# Designing a minibinder for a hemerythrin-like domain protein

The target is a hemerythrin-like domain-containing protein from Rhodospirillales.

Target sequence: MKNLQFFVPRSGKINVDKIDHDHDTIVAALDDVRKNIDNPEYRTVKKAREVGNLLLAHFKDEERLMSDYNYPYLHQHMVHHDQSLGTVYRILGECELRDQIGIEELRDLFRILIDDIFSADMAFSNYVLDRKRS

Starting binder, the first template: MSEESTRRVLRLLRRLGEAAIEGSDEVEEIAEEIESIEDIDPDVAYFVRKFLESVKKQRARGVSPPEFERYVRQFAQFIMDYVRQQFGS

In silico complex, binder last:
Amino acid sequence: MKNLQFFVPRSGKINVDKIDHDHDTIVAALDDVRKNIDNPEYRTVKKAREVGNLLLAHFKDEERLMSDYNYPYLHQHMVHHDQSLGTVYRILGECELRDQIGIEELRDLFRILIDDIFSADMAFSNYVLDRKRS
Amino acid sequence: MSEESTRRVLRLLRRLGEAAIEGSDEVEEIAEEIESIEDIDPDVAYFVRKFLESVKKQRARGVSPPEFERYVRQFAQFIMDYVRQQFGS
């Protein structure tokens, strides 16, 4: 049984309020879908699409902040974001055609969020921290 | 994951973080050891693989030693905290 919770540990906070809030909002929405995976009255596929929309908005928030700080790896992260969104849209599109989503698709979406935290948010946070110490 | 595997994974993750900071060849051996645990959680195995990829990227970027160390410690701590919360008692 794969009833493992989706969450972001405290050590994943980057101490940028908007971004940390985005992470919490996305993972909470994703875990809500997981909790309701077998509920026929819950609009599971539609709710998963809403998670995808939250990821898109979050990636835009990150890119805006990175641009404001002249982050040198902004364009590299934008490419990574485009690849991640392509995967998200493929997963959701397939689920919508079937009108069905399973735990494995939710796990794939979770891993996309976690990968973004590692490859974009943590690296960016550490860049900003060095600048404050200038 | 069993309690025994959880404790072993946490020990190996601590060593993984330190090996990455030191630039030791052990980092890949430790990651393989984690991935070889019979009842390893698939997400933990995924995070360990992403850890290796991310460390290589940060090194290729040439970030400063303090920035690199903070990144590695945070990433390793993230995986350890995930393991503790999901599988710890």
């Amino acid at each position: 049984m794969k009833n493992l919770q989706f969450f972001v540990p405290r050590s994943g906070k980057i101490n940028v309020d908007k971004i940390d809030h985005d992470h919490d909002t996305i993972v909470a929405a994703l875990d809500d879908v997981r909790k309701n995976i077998d509920n026929p009255e819950y609009r599971t596929v539609k709710k998963a699409r809403e998670v995808g929309n939250l990821l898109l908005a979050h990636f835009k928030d990150e890119e805006r902040l990175m641009s404001d700080y002249n982050y040198p790896y902004l364009h590299q992260h934008m490419v990574h974001h485009d690849q991640s969104l392509g995967t998200v849209y493929r997963i959701l599109g397939e689920c919508e055609l079937r009108d069905q989503i399973g735990i494995e698709e939710l796990r794939d979406l979770f891993r996309i969020l976690i990968d973004d935290i590692f490859s974009a948010d943590m690296a960016f946070s550490n860049y900003v921290l060095d600048r404050k110490r200038s | 994951m069993s309690e025994e595997s959880t404790r072993r994974v946490l020990r190996l993750l601590r060593r993984l973080g330190e090996a990455a900071i030191e630039g030791s060849d052990e980092v890949e051996e430790i990651a393989e050891e984690i991935e070889s645990i019979e009842d390893i959680d698939p997400d933990v195995a995924y995070f360990v693989r992403k850890f290796l990829e991310s460390v290589k990227k940060q090194r290729a970027r040439g970030v400063s030693p303090p920035e690199f160390e903070r990144y590695v410690r945070q990433f390793a701590q993230f995986i350890m905290d995930y393991v503790r919360q999901q599988f710890g008692s």

Every structure and outcome described here is a computed prediction, not a laboratory measurement.

## 1. E67N and D81Y

On binder helix 4, E67 touches target N126 and the like-charged D130, while D81 rests on target P9 and hydrogen-bonds to S11. What happens when both acids are replaced?

Result: Predicted affinity decreases sharply, and the template stays. N67 hydrogen-bonds to target D130, but Y81, lying against target F7 and P9, loses the S11 bond. That loss may outweigh any relief of charge repulsion.

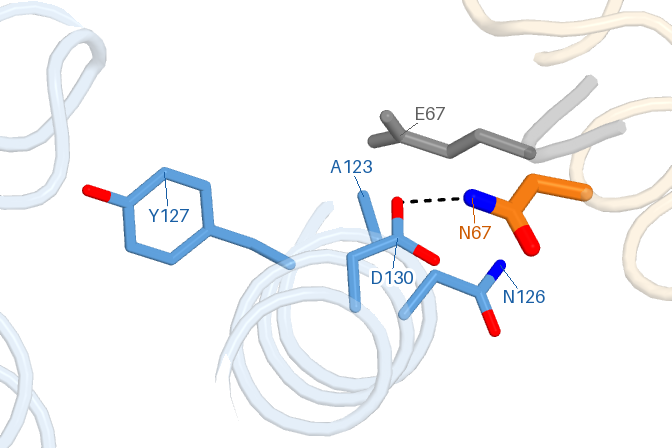
E67N near target A123, N126, Y127 and D130, with the old side chain gray, the new one orange and target residues blue. Throughout, dashed lines are the polar contacts of just the one model drawn; a bond that most other predictions lack is treated as absent in the text.

## 2. F51M and F75A

The binder's F51, on helix 3, has no steady target contact, and F75, on helix 4, leans on target F118. How does a variant without either ring fare?

Result: It scores above the template and replaces it. A75 still touches target F118, M51 grazes it, and binder I79 now reaches it. Removing bulk may let the helices settle around this aromatic side chain.

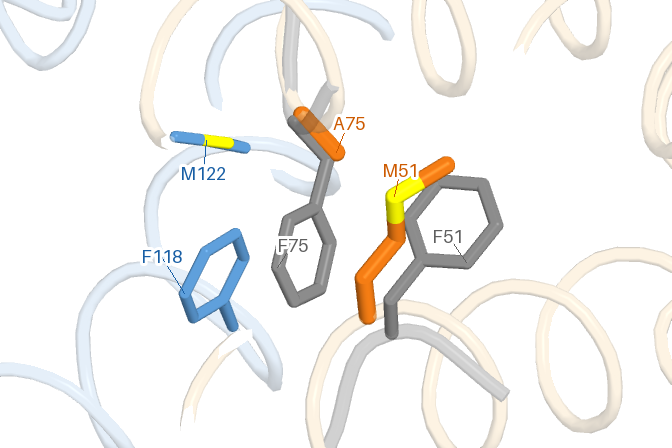
F75A and F51M with target F118 and M122.

## 3. S64N

S64, in a binder loop, only brushes target D130. Does a longer polar side chain matter here?

Result: Predicted affinity is essentially unchanged, so the template stays. N64 makes the same marginal contact, suggesting that this position contributes little.

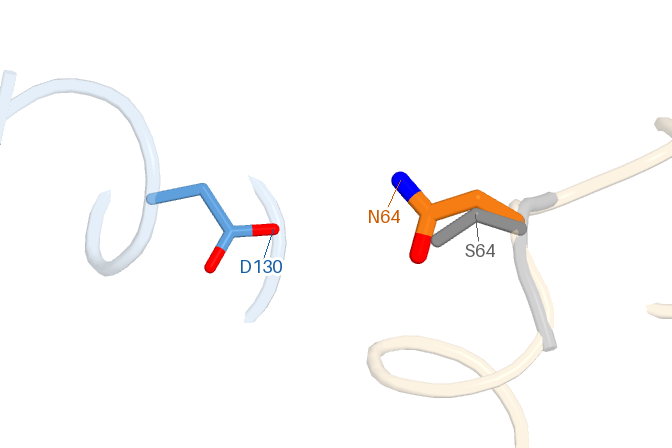
S64N beside target D130.

## 4. Q74K and Q77L

On binder helix 4, Q74 hydrogen-bonds to the target backbone at S11 and K13 and touches M122, while Q77 lies against target S11. What follows from swapping both glutamines?

Result: The variant scores level with the template and is not kept. K74 and L77 reproduce the old contacts, probably because lysine also donates hydrogen bonds and position 77 bonds to target S11 through its backbone.

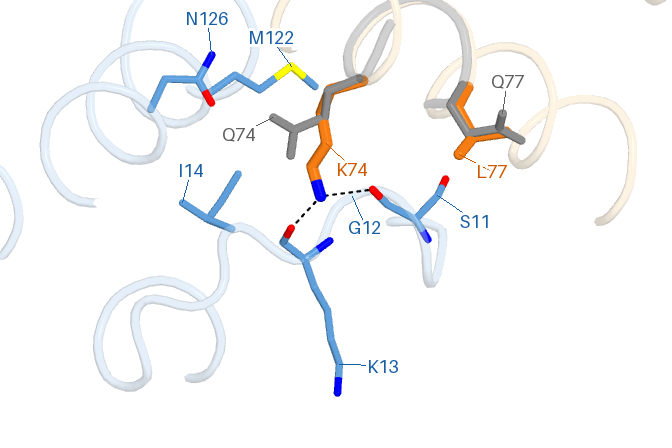
Q74K and Q77L with target S11, G12, K13 and M122.

## 5. S64R and D81Y

Binder S64 skims target D130, and binder D81 meets target P9 and S11. How does tyrosine at 81 do when paired with arginine in the loop?

Result: The variant is predicted to bind far more weakly and is dropped. R64 gains a salt bridge to target D130, while Y81 touches target P9 and R10 without bonding to S11. Suspicion falls on D81Y, which variant 1 shares.

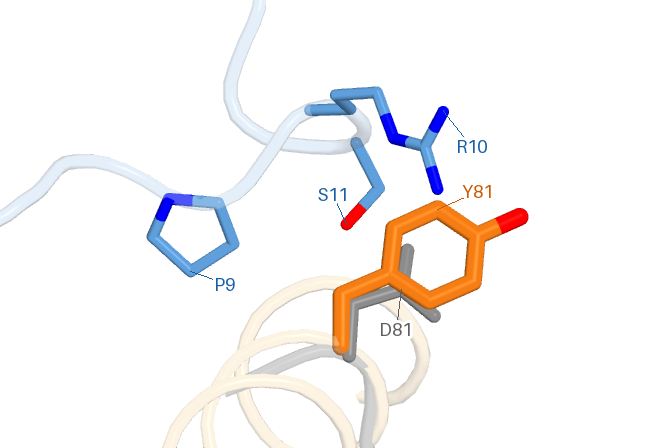
D81Y with target P9, R10 and S11.

## 6. F87W

F87, near the end of binder helix 4, rests on target L4. Does a larger ring change anything?

Result: There is no appreciable change in predicted affinity, and F87 stays. W87 also rests on target L4, which apparently accepts either ring.

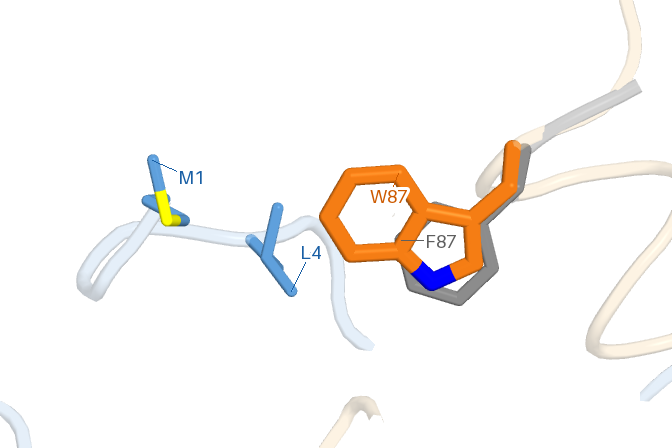
F87W near target M1 and L4.

## 7. R70Y and Y82F

On binder helix 4, R70 hydrogen-bonds to target N126, touches L129 and pairs with the charge of D130. Binder Y82 sits against target F7, P9 and F110. What do less polar replacements bring?

Result: This pair scores below the template and is set aside. Y70 only touches target N126, F82 keeps target F7 and F110, and binder Q74 and F78 lose hydrogen bonds to target S11. Either swap could be responsible.

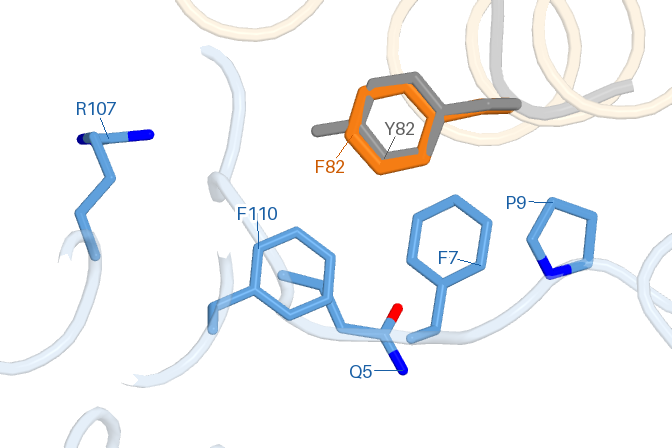
Y82F among target F7, P9, R107 and F110.

## 8. F47M and E67L

F47, on binder helix 3, covers target F110, I114 and F118. Binder E67 touches target N126 and forms a salt bridge with R131, but lies near the acidic D130. How do methionine and leucine compare?

Result: Predicted affinity increases, making this the new template. M47 keeps the same hydrophobic partners, and binder M51 and S54 now engage target F118. L67 lies against target N126 and D130, its backbone bonding to N126. A more flexible side chain at 47, less repulsion at 67, or both may explain the gain.

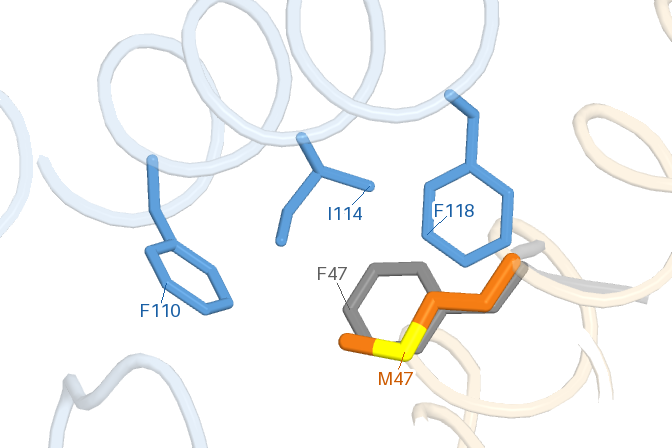
F47M against target F110, I114 and F118.

## 9. P42E and M51F

On binder helix 3, P42 grazes target R107 and R111, and M51 contacts target F118. What if an acid faces those arginines and the ring returns at 51?

Result: The variant is predicted to bind about as well, and the template stands. E42 forms a salt bridge with target R111 but approaches the like-charged E104, so the effects may cancel. F51 hardly reaches target F118.

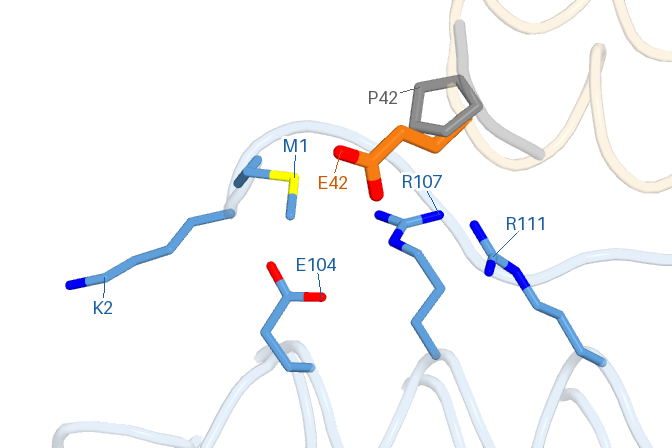
P42E near target E104, R107 and R111.

## 10. R70Q and F87M

Binder R70 contacts target N126 and L129, and binder F87 covers target L4. Can glutamine and methionine do these jobs?

Result: The variant is predicted to bind worse and is discarded. Q70 keeps the hydrogen bond to target N126 but loses L129, and M87 finds no steady partner. Reduced hydrophobic contact is a plausible cause, as is the loss of binder Q74's bonds to the target backbone.

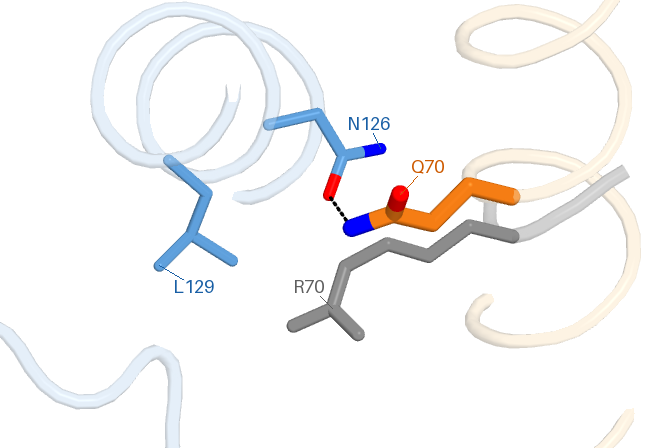
R70Q with target N126 and L129.

## 11. D81V and Y82R

Binder D81 hydrogen-bonds to target S11, while its neighbor Y82 lies against target F7 and F110. What if the first turns hydrophobic and the second positive?

Result: The variant scores far below the template, which is retained. V81 touches target P9, but its side chain cannot hydrogen-bond, and R82 only skims target Q5, F6, F7 and F110. A charged group probably suits this aromatic patch poorly, though the two effects cannot be separated.

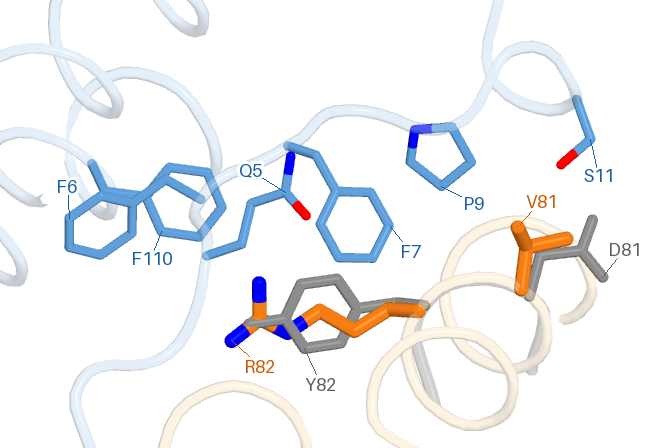
Y82R and D81V with target F7, P9, S11 and F110.

## 12. Y46F

Y46, on binder helix 3, lies against target R111 and I114. What does removing just its hydroxyl do?

Result: The variant is predicted to bind more tightly and becomes the template. F46 keeps both partners and adds target D115. Elsewhere, binder D43 reaches target F110, and binder Y82 hydrogen-bonds to target R107. The gain belongs to this swap alone, perhaps because the bare ring seats more snugly.

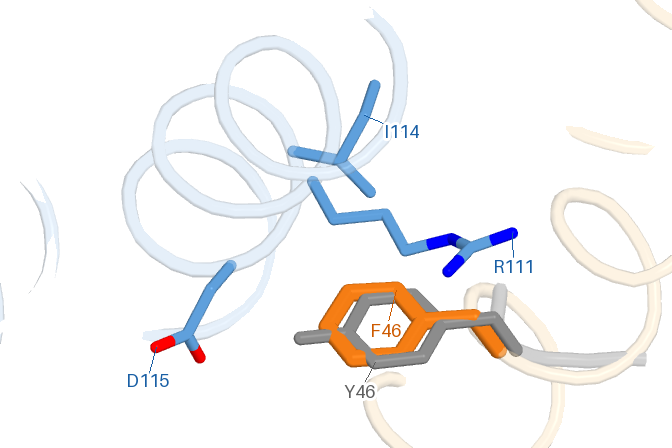
Y46F with target R111, I114 and D115.

## 13. M51F

Binder M51 sits against target F118. What happens when phenylalanine returns with no accompanying swap?

Result: Predicted affinity holds about steady, and M51 stays. F51 only brushes target F118, while binder A75 picks up target M122. This tolerance suggests that F75A drove the gain in variant 2, although the template has changed since.

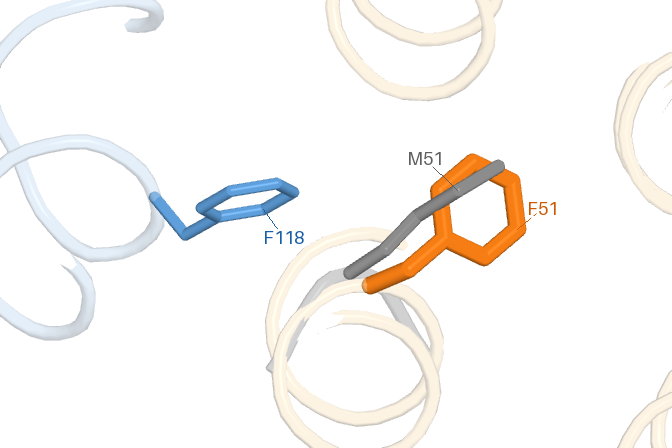
M51F beside target F118.

## 14. D81A and F87M

Binder D81 engages target P9 and S11, and binder F87 meets target L4. How does a small side chain at 81 fare alongside a flexible one at 87?

Result: Predicted affinity decreases, and neither swap is kept. A81 retains target P9 without the S11 bond, and M87 again loses target L4. Every replacement at 81 sacrifices that bond, which suggests it matters, though none is tested alone.

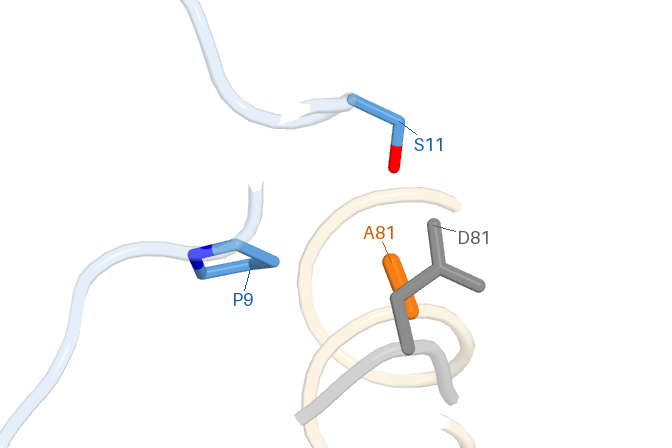
D81A with target P9 and S11.

## 15. F78R and I79V

On binder helix 4, F78 nestles among target V8, P9, G12, I114, I117 and F118, and I79 also touches F118. What do arginine and valine do here?

Result: The variant is predicted to bind far worse, leaving the template in place. V79 keeps target F118. R78 hydrogen-bonds to the target backbone at S11, G12 and K13 but abandons most of the hydrophobic pocket, a loss those bonds probably cannot repay.

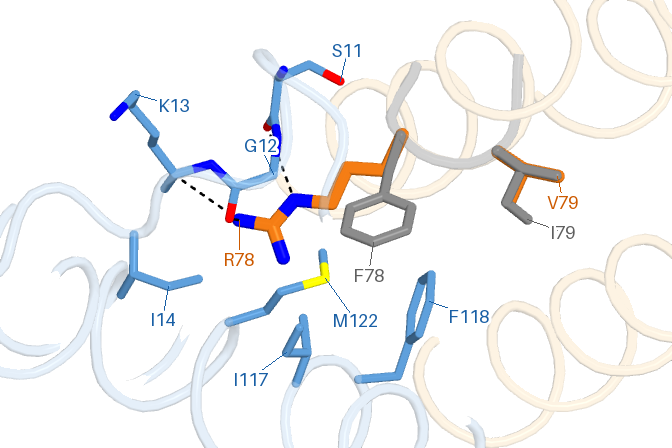
F78R and I79V with target S11, G12, K13, F118 and M122.

## 16. L67Q and Q86W

On binder helix 4, L67 meets target N126 and D130, while Q86 touches target L4 and F7 and bonds to the backbone of Q5. What comes of making the first polar and the second aromatic?

Result: Predicted affinity decreases steeply, and the template stays. Q67 hydrogen-bonds to target D130 but loses N126. W86 spreads over target K2 through Q5 and F7 without the backbone bond. The lost interactions at either site may count for more than the added ones.

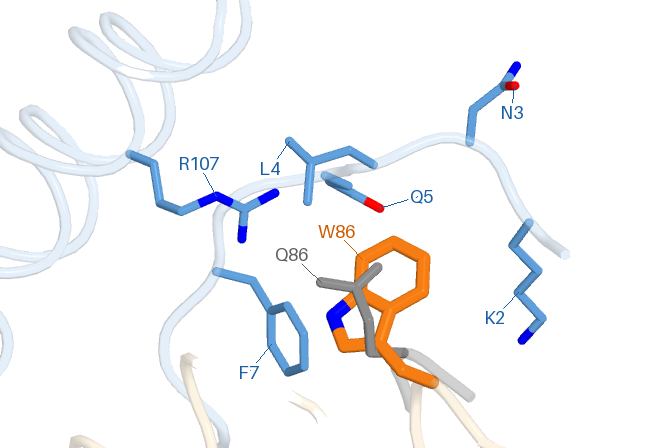
Q86W with target K2, N3, L4, Q5 and F7.

## What the target wants from a binder

The best design is variant 12, which carries Y46F, F47M, F51M, E67L and F75A. It is predicted to bind far better than the starting binder, and its interface is modelled with confidence.

Final sequence: MSEESTRRVLRLLRRLGEAAIEGSDEVEEIAEEIESIEDIDPDVAFMVRKMLESVKKQRARGVSPPLFERYVRQAAQFIMDYVRQQFGS

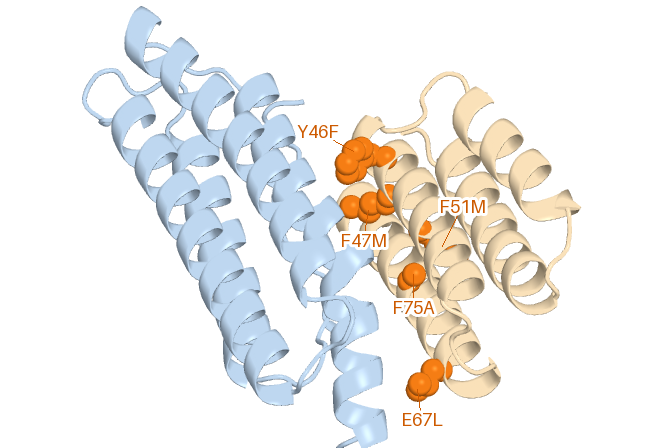
The final complex, with the target pale blue, the binder pale orange and side chains that differ from the start as orange spheres.

The predictions favor a hydrophobic center on binder helices 3 and 4, covering target F110, I114 and F118. On the binder, that means phenylalanine at 78, phenylalanine over tyrosine at 46, a nonpolar residue such as methionine at 47, and probably a small one at 75.

Around this center, they favor aspartate at binder position 81 for target S11, hydrogen-bond donors at 74 and 86 for the target backbone, and aromatic rings at 82 and 87 for target F7 and L4. Leucine at 67 and arginine at 70 appear to suit the surface around target N126 and L129. Binder D43 and K50 keep their salt bridges from start to final design but are never swapped, while positions 42, 51, 64 and 77 tolerate some change.

The predictions argue against arginine at binder positions 78 and 82, methionine at 87, and giving up the hydrogen bonds at 81 and 86, though each of these warnings rests on paired swaps.